# Fitting a nanobody to an arylesterase

The surface our binder covers belongs to an arylesterase from Pseudomonadota. It is a patch of helices and loops where alanines, prolines and larger hydrophobic side chains lie among arginines and threonines.

Target sequence: MFLKTSDAELLVTSYGDSPRTIVAHGGWVGSGELWAAPFERLSQSWRTVTYDHRGTGATRHSAPAITFDLLVGDLFRVLDALNIDTCVLAAESMGAMVALEAALRHPERFTGLVIVGGRYSGARTPARDRLVAGCRADFRATMEAFVNACTPEADCEAERAWGKLIVNRSNAVEAVQLMECVDGVDLESRLASITLPTLVLHGRQDVIAPLASSERLVELVAGSKLVVAEDAGHVPTVTRPNWVASEINAFFATPA

The binder is a nanobody of 117 residues, with three binding loops called CDR1, CDR2 and CDR3.

Starting sequence: DVQLVESGGGVVQPGGSLRLSCVASGYLSDFLIVGWYRQAPGKEREKVAHIYFFGDIDYADSAKGRFTISRDESKNTVYLQMNSLRPEDTAAYYCRALTFLTFRTYWGQGTLVTVSS

Co-folded model of the target and the binder:
Amino acid sequence: MFLKTSDAELLVTSYGDSPRTIVAHGGWVGSGELWAAPFERLSQSWRTVTYDHRGTGATRHSAPAITFDLLVGDLFRVLDALNIDTCVLAAESMGAMVALEAALRHPERFTGLVIVGGRYSGARTPARDRLVAGCRADFRATMEAFVNACTPEADCEAERAWGKLIVNRSNAVEAVQLMECVDGVDLESRLASITLPTLVLHGRQDVIAPLASSERLVELVAGSKLVVAEDAGHVPTVTRPNWVASEINAFFATPA
Amino acid sequence: DVQLVESGGGVVQPGGSLRLSCVASGYLSDFLIVGWYRQAPGKEREKVAHIYFFGDIDYADSAKGRFTISRDESKNTVYLQMNSLRPEDTAAYYCRALTFLTFRTYWGQGTLVTVSS
């Protein structure tokens, strides 16, 4: 369905009729489709919700720029429109910053968190500036290189090709805005105040976000659990969907 | 094509310090990962430290608390400050870079570190 807000039409996809709900935010330019495969598996025992955030997938918007506050606000607009009082919130990569900020602002709206290959600091670096410049110069070539880096697994050619389709639904202007909107965001000093049950999933072969970042997250968030896939890269939601779904079911086996 | 040139190796007593340098022929911002590996005689090459694309740093357990990786982007140089050196740190130390656009790994020629009394 398309959820209309004052300045956006958000594509929202939901399956399952369970009383317990899991909601996912995508990554940088990765839409709700990043979660399609694991959520297909979870829909047997969960109400699953994904949506395309601004600048991704089929979502349209008229904001002059994509801001971090708009991304966080849209999450709550989706929850409210679907009458979701509480849910488990899942996010991947840069989307982890949106999910963690949402949990910091309104912890009462969530019963748990799932963070996959996440980052929680938006420090600006020369490498980030080169990525932005690459998107402006040749968006498709830059996205292909980025997906290749995200998917080092030898056995995932079909998944890699699908990942390229997902990111190419974005464009240079909006991909740059999405990267820039987290400049200066720093969640690290606030993470210790999160008390939600938190599952952290990370691929050992991740060349985008190091495992040390997930180790740091679980050091700061009491009661969190890190599970590592030895044969996965940055996007196990795409390349190891059975593993992702299984770990989510295991961690949340007893409803809160 | 990327060239990586290491320097700063040598012979040092246990407890001593060395600083290794790796000068890259391109920009450090072109790399997904840049860092250091080592290979002791008769052993496999192993990670020591990495700096990732977005600035995150990762250390092997054997290096934590003793080694510090850093970079100077104006000189296209990556450093490894090695403190409290032990005989088991004796190895050839290699600079490694993984490029973003071509997803290719490049290695330096290595610099030898010997920790002995």

Every structure and binding outcome here is a computer prediction, not a measurement. Residues are numbered sequentially along each chain, without an antibody scheme. All edits are to the binder, and each mutant is compared with the best design so far, the working design.

## CDR2 and its neighbouring loops

If the binder carried F53L in CDR2 and F103Y in CDR3, would its predicted binding get stronger?

Result: Yes, it is predicted to get stronger, and this mutant becomes the working design. Phe53 lies against the target's Ala127 and Leu131. Leu53 keeps Ala127, leaves Leu131 and forms a backbone hydrogen bond to target Thr125. Tyr103 retains target Ala149 but loses Pro152. The smaller leucine may let the backbone settle closer, though neither edit can take the credit alone.

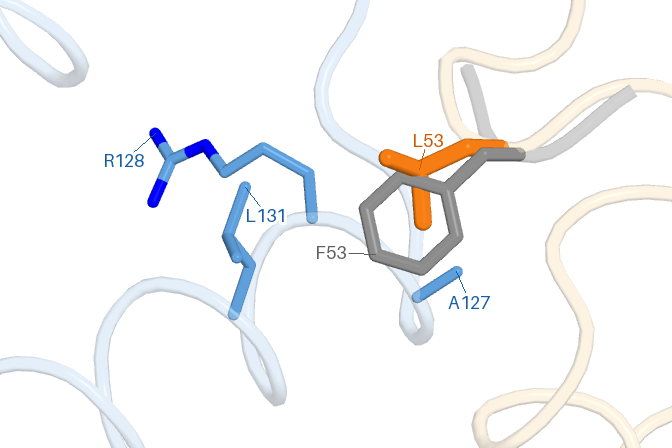
F53L beside target Ala127, Arg128 and Leu131, with the old side chain gray, the new one orange and the target's residues blue. Dashes in these pictures mark polar contacts in a single prediction; only those that persist from model to model count as bonds in the text.

Do S29I and D30V, both in CDR1, make the modelled binder stick better?

Result: No, predicted binding is far worse. In the working design, Ser29 touches the target's Pro126, Ala127 and Arg130, and Asp30 makes a salt bridge with that arginine. The mutant has no reliable placement on the target. Hydrophobic side chains probably make poor partners for this charged spot.

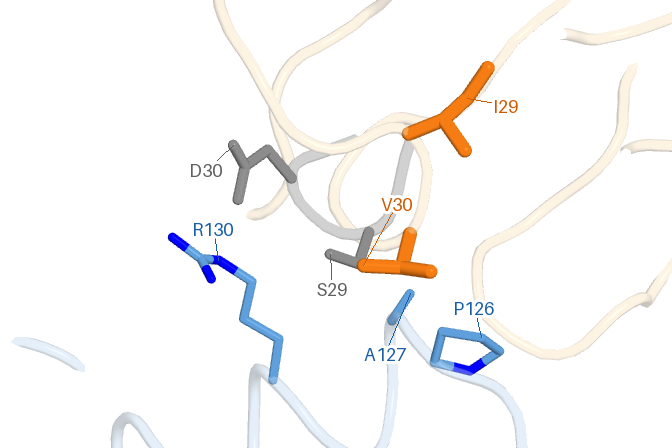
S29I and D30V laid onto the earlier design's pose, near target Pro126, Ala127 and Arg130.

Is predicted binding lower or higher after S29A with the reversal L53F?

Result: Lower. Ala29 keeps the serine's contacts, while Phe53 returns to target Leu131 and gives up the hydrogen bond to Thr125. The visible change is at position 53, but losing the serine hydroxyl could also matter.

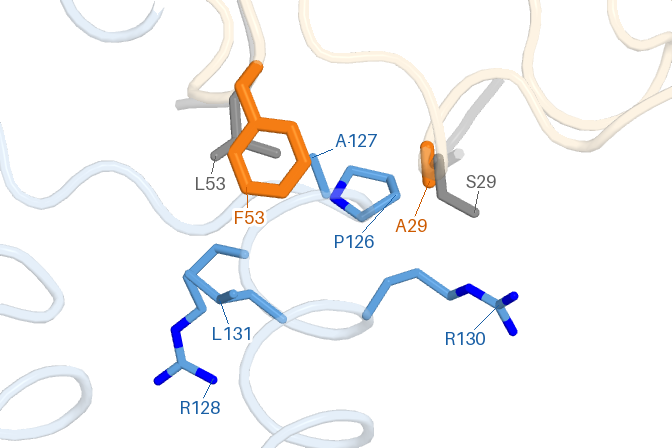
S29A and L53F with target Pro126, Ala127, Arg128, Arg130 and Leu131.

If L53F came with another CDR2 edit, D58E, would binding be expected to strengthen?

Result: No, it is expected to weaken. Asp58 touches target Ala212; the longer Glu58 also reaches Pro210 and hydrogen bonds to the Ala212 backbone. Phe53 again lacks the bond to target Thr125. Both mutants that restore phenylalanine fall behind, which suggests that leucine suits this position better.

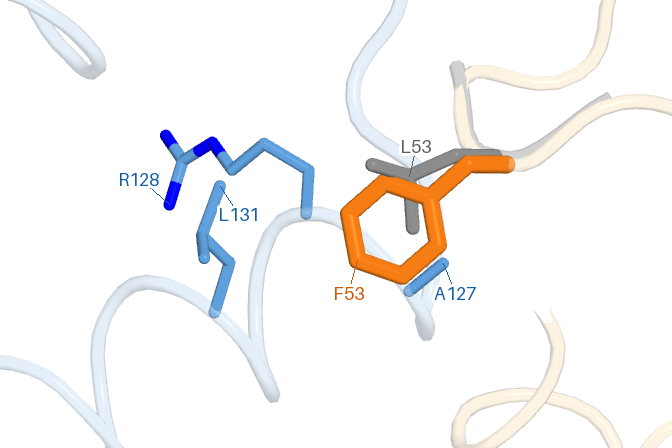
L53F beside target Ala127, Arg128 and Leu131.

What is your view of T99D with Y103F in CDR3: do they help the binder stick?

Result: No, computed binding gets worse. Neither Thr99 nor Asp99 holds a steady contact, and Phe103 adds the target's Pro152 and Val207 to Ala149. Elsewhere, Ser29 loses target Arg130 and Phe54 loses target Leu131. The new charge may disturb the loop, but the contacts do not settle the cause.

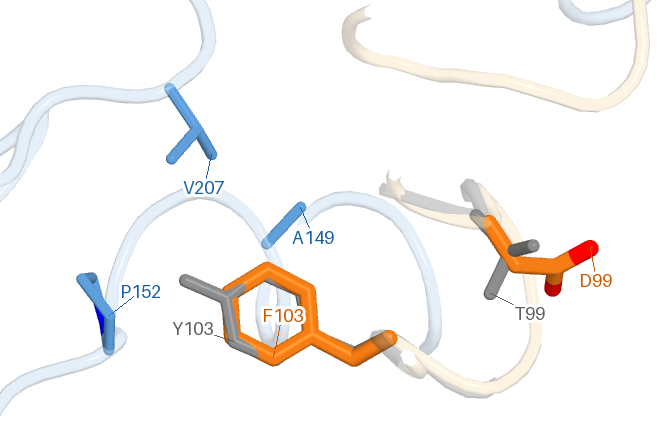
Y103F and T99D with target Ala149, Pro152 and Val207.

## The aromatic residues of CDR2

Is modelled binding lower or higher after F54Q?

Result: Far lower. Phe54 nests among the target's Arg119, Arg128, Leu131, Met179 and Ile208. Gln54 touches only Thr125, and the binder shifts, with Ser29 trading its packing for a backbone hydrogen bond to target Arg130. A flat ring can lie against both hydrophobic side chains and arginines, a job that polar, flexible glutamine apparently cannot take over.

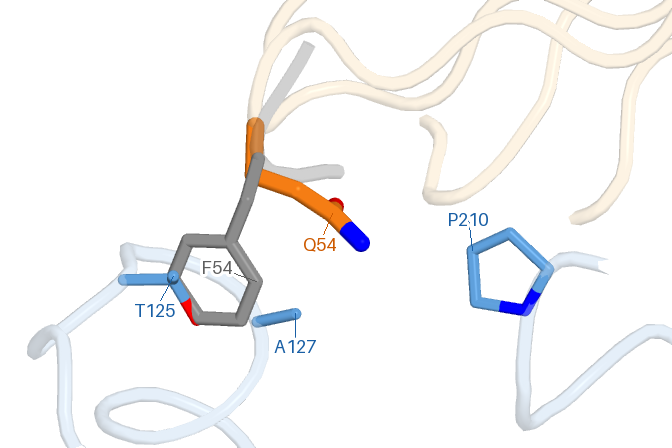
F54Q with the old binder laid onto the new pose, near target Thr125, Ala127 and Pro210.

If the binder carried Y52G, would it hold the target more tightly?

Result: No, it is predicted to hold far more weakly. Tyr52 rests on the target's Val207 and Pro210, and with glycine no convincing complex emerges. Glycine removes the ring and loosens the backbone, and either could contribute.

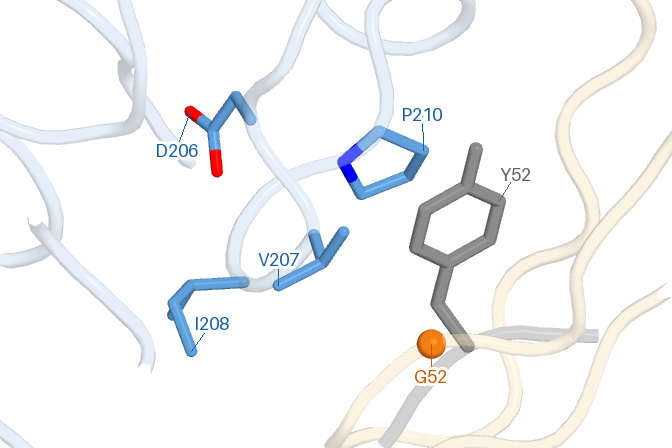
Y52G beside target Asp206, Val207, Ile208 and Pro210.

## Where CDR1 and CDR3 meet the target

Does L32V in CDR1 make the binder stick better?

Result: No, it makes predicted binding much worse. Leu32 reaches target Ala149, whereas the valine mutant's position on the target is uncertain. Valine is also hydrophobic, but it is shorter and branches nearer the backbone, so reach or shape seems to matter here.

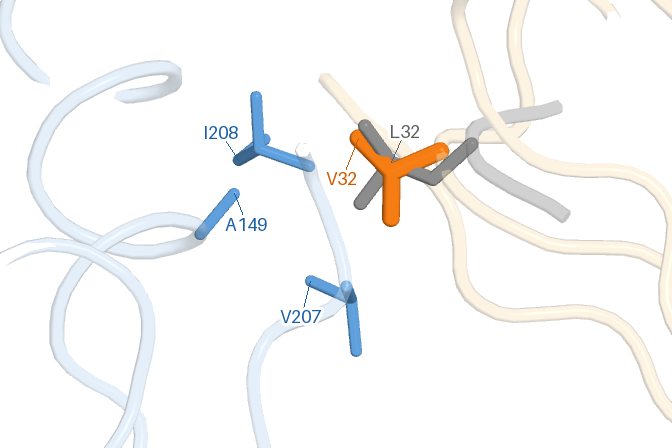
L32V near target Ala149, Val207 and Ile208.

Is computed binding lower or higher after L32R together with Y103L?

Result: Much lower. Leu32 and Tyr103 both lean on target Ala149, and this mutant gives no dependable arrangement to inspect. An arginine may be unwelcome against that nonpolar surface, but the pair cannot tell us which edit is responsible.

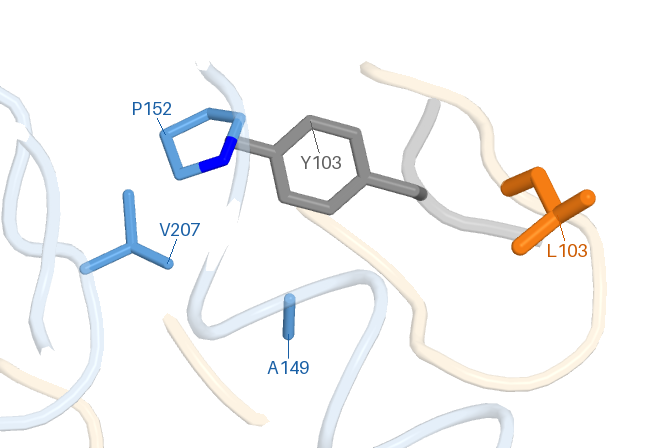
Y103L laid onto the earlier design's pose, near target Ala149, Pro152 and Val207.

If CDR3 carried T99S and L101R, would binding get stronger?

Result: Yes, predicted binding strengthens, and both edits join the working design. Leu101 only grazes target Ala145, whereas Arg101 hydrogen bonds to Thr142. Ser99, like the threonine, has no lasting contact. Meanwhile Ser29 lets go of target Ala127, and Phe54 of target Leu131. Giving an underused position a long hydrogen bond donor plausibly helps, although the serine may contribute.

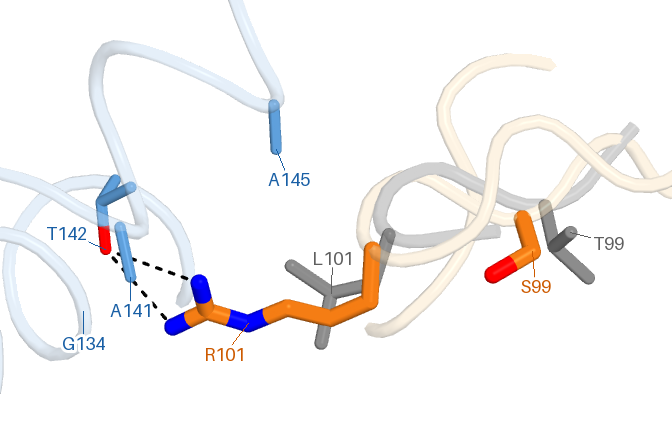
L101R and T99S with target Gly134, Ala141, Thr142 and Ala145.

Do L32V and I33L in CDR1 improve this new working design's grip?

Result: No, modelled binding gets worse. Leu32 now only brushes the target's Ala149, Val207 and Ile208, and Val32 misses Ala149 altogether. Leu33 covers target Val207 as Ile33 does, but Arg101 loses its bond to target Thr142. A plausible complex survives this time, yet valine at 32 again accompanies a decline.

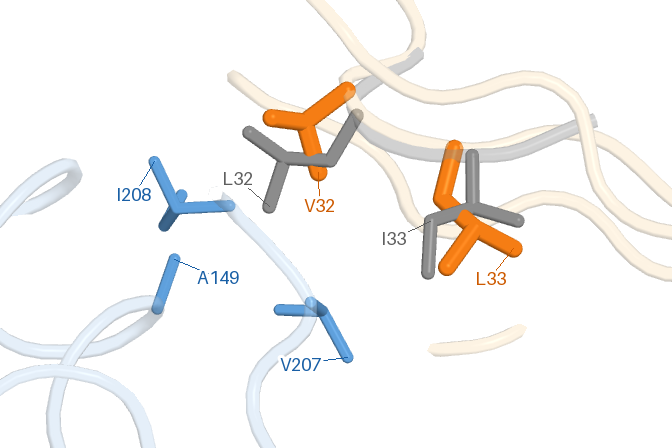
L32V and I33L beside target Ala149, Val207 and Ile208.

Is predicted binding lower or higher after F100N in CDR3?

Result: Far lower. Phe100 sits among the target's Leu131, Thr142, Ala145 and Phe146, while Asn100 merely skims Ala127, Leu131 and Ala145. Leu32 settles onto target Ile208, but Arg101 loses its hydrogen bond. The small polar amide probably leaves a largely hydrophobic hollow unfilled.

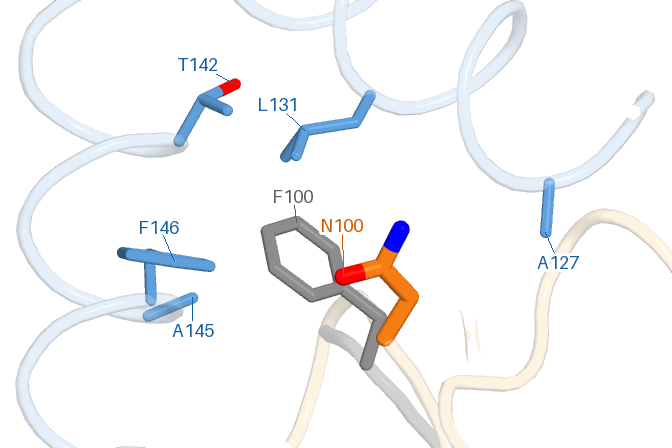
F100N among target Ala127, Leu131, Thr142, Ala145 and Phe146.

If the binder carried I33M and Y103K, would its binding strengthen?

Result: No, it is expected to weaken greatly. Ile33 touches target Val207, and Tyr103 now spans the target's Ala149, Pro152 and Val207. The mutant cannot be placed with confidence. A charged lysine may suit this nonpolar patch poorly, and flexible methionine may fit less snugly than isoleucine.

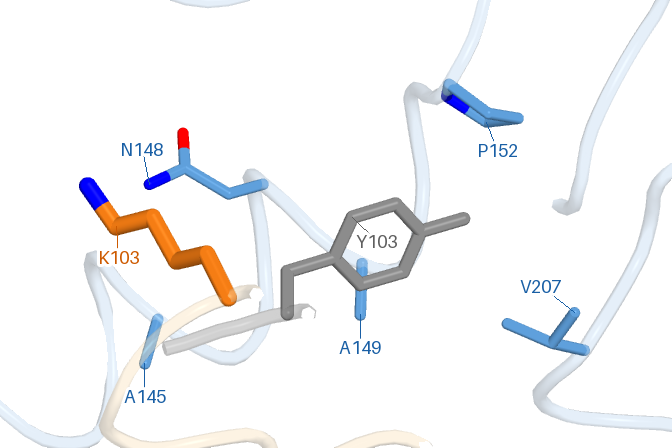
Y103K near target Ala145, Asn148, Ala149, Pro152 and Val207.

Does Y103L on its own make the binder stick better?

Result: Yes, it improves predicted binding and enters the working design. Leu103 keeps target Ala149, leaves Pro152 and Val207, and picks up Asn148. Leucine may fit against this helix better than a ring does. That points to Arg32 as the trouble in the earlier pairing, although the working design has changed in between.

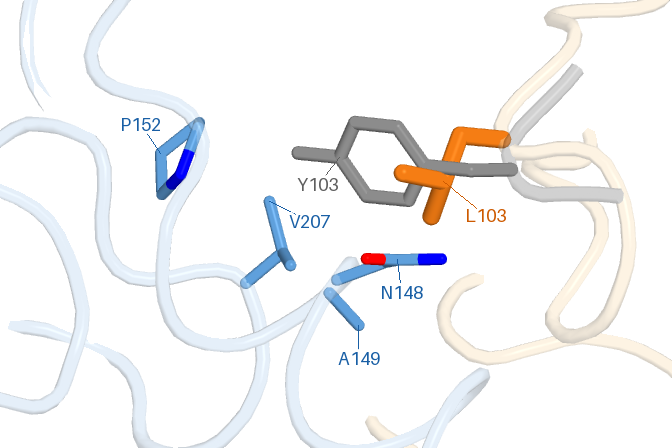
Y103L beside target Asn148, Ala149, Pro152 and Val207.

## The edge around target Ala127

Is computed binding lower or higher after F31M in CDR1 with L53P in CDR2?

Result: Much lower. Met31, like Phe31, scarcely meets target Ala127. Pro53 keeps the backbone bond to target Thr125 but moves its packing from Ala127 to Ile208, and Arg101 loses its bond to target Thr142. Proline's rigid ring may reshape the loop, or Phe31 may support the binder internally. The Thr125 bond alone is evidently not enough.

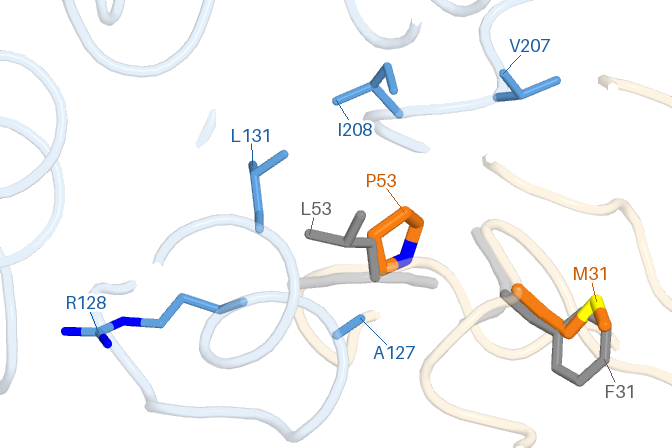
L53P and F31M with target Ala127, Arg128, Leu131, Val207 and Ile208.

## The whole interface

The best design carries F53L, T99S, L101R and F103L relative to the start, and is predicted to bind far better, with a confidently modelled interface.

Final sequence: DVQLVESGGGVVQPGGSLRLSCVASGYLSDFLIVGWYRQAPGKEREKVAHIYLFGDIDYADSAKGRFTISRDESKNTVYLQMNSLRPEDTAAYYCRALSFRTLRTYWGQGTLVTVSS

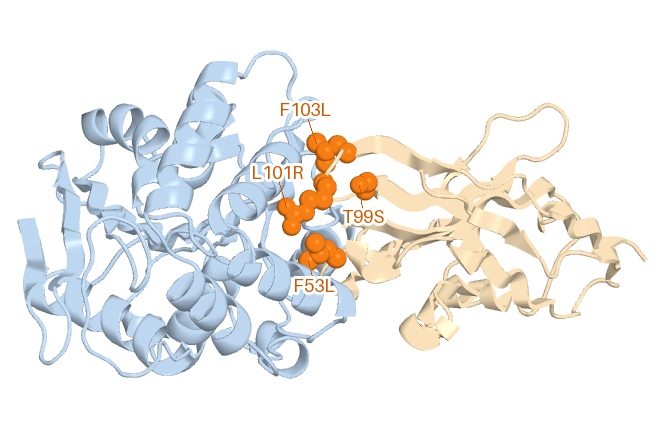
The final complex, with the target pale blue, the binder pale orange and the side chains that differ from the start as orange spheres.

So what does this target want? The predictions favor three aromatic anchors on the binder: Tyr52 on target Val207 and Pro210, Phe54 among the arginines and hydrophobic residues around target Met179, and Phe100 by target Leu131 and Phe146. The single replacement tried at each is very costly.

Around the anchors, they favor aliphatic side chains of particular shapes: Leu32, Ile33, Leu53 and Leu103. Single edits support the choices at 32 and 103, while the others rest on paired edits. They also favor polar partners for polar target residues, with Asp30 opposite target Arg130 and Arg101, introduced alongside Ser99, reaching target Thr142.

They discourage stripping the anchors of their rings or shortening Leu32. Less certainly, they discourage hydrophobic replacements at 29 and 30, positive charge at 32 or 103, and proline at 53. Extra contacts alone do not ensure a better prediction, so ask whether each side chain suits its patch and whether the rest of the interface stays in place.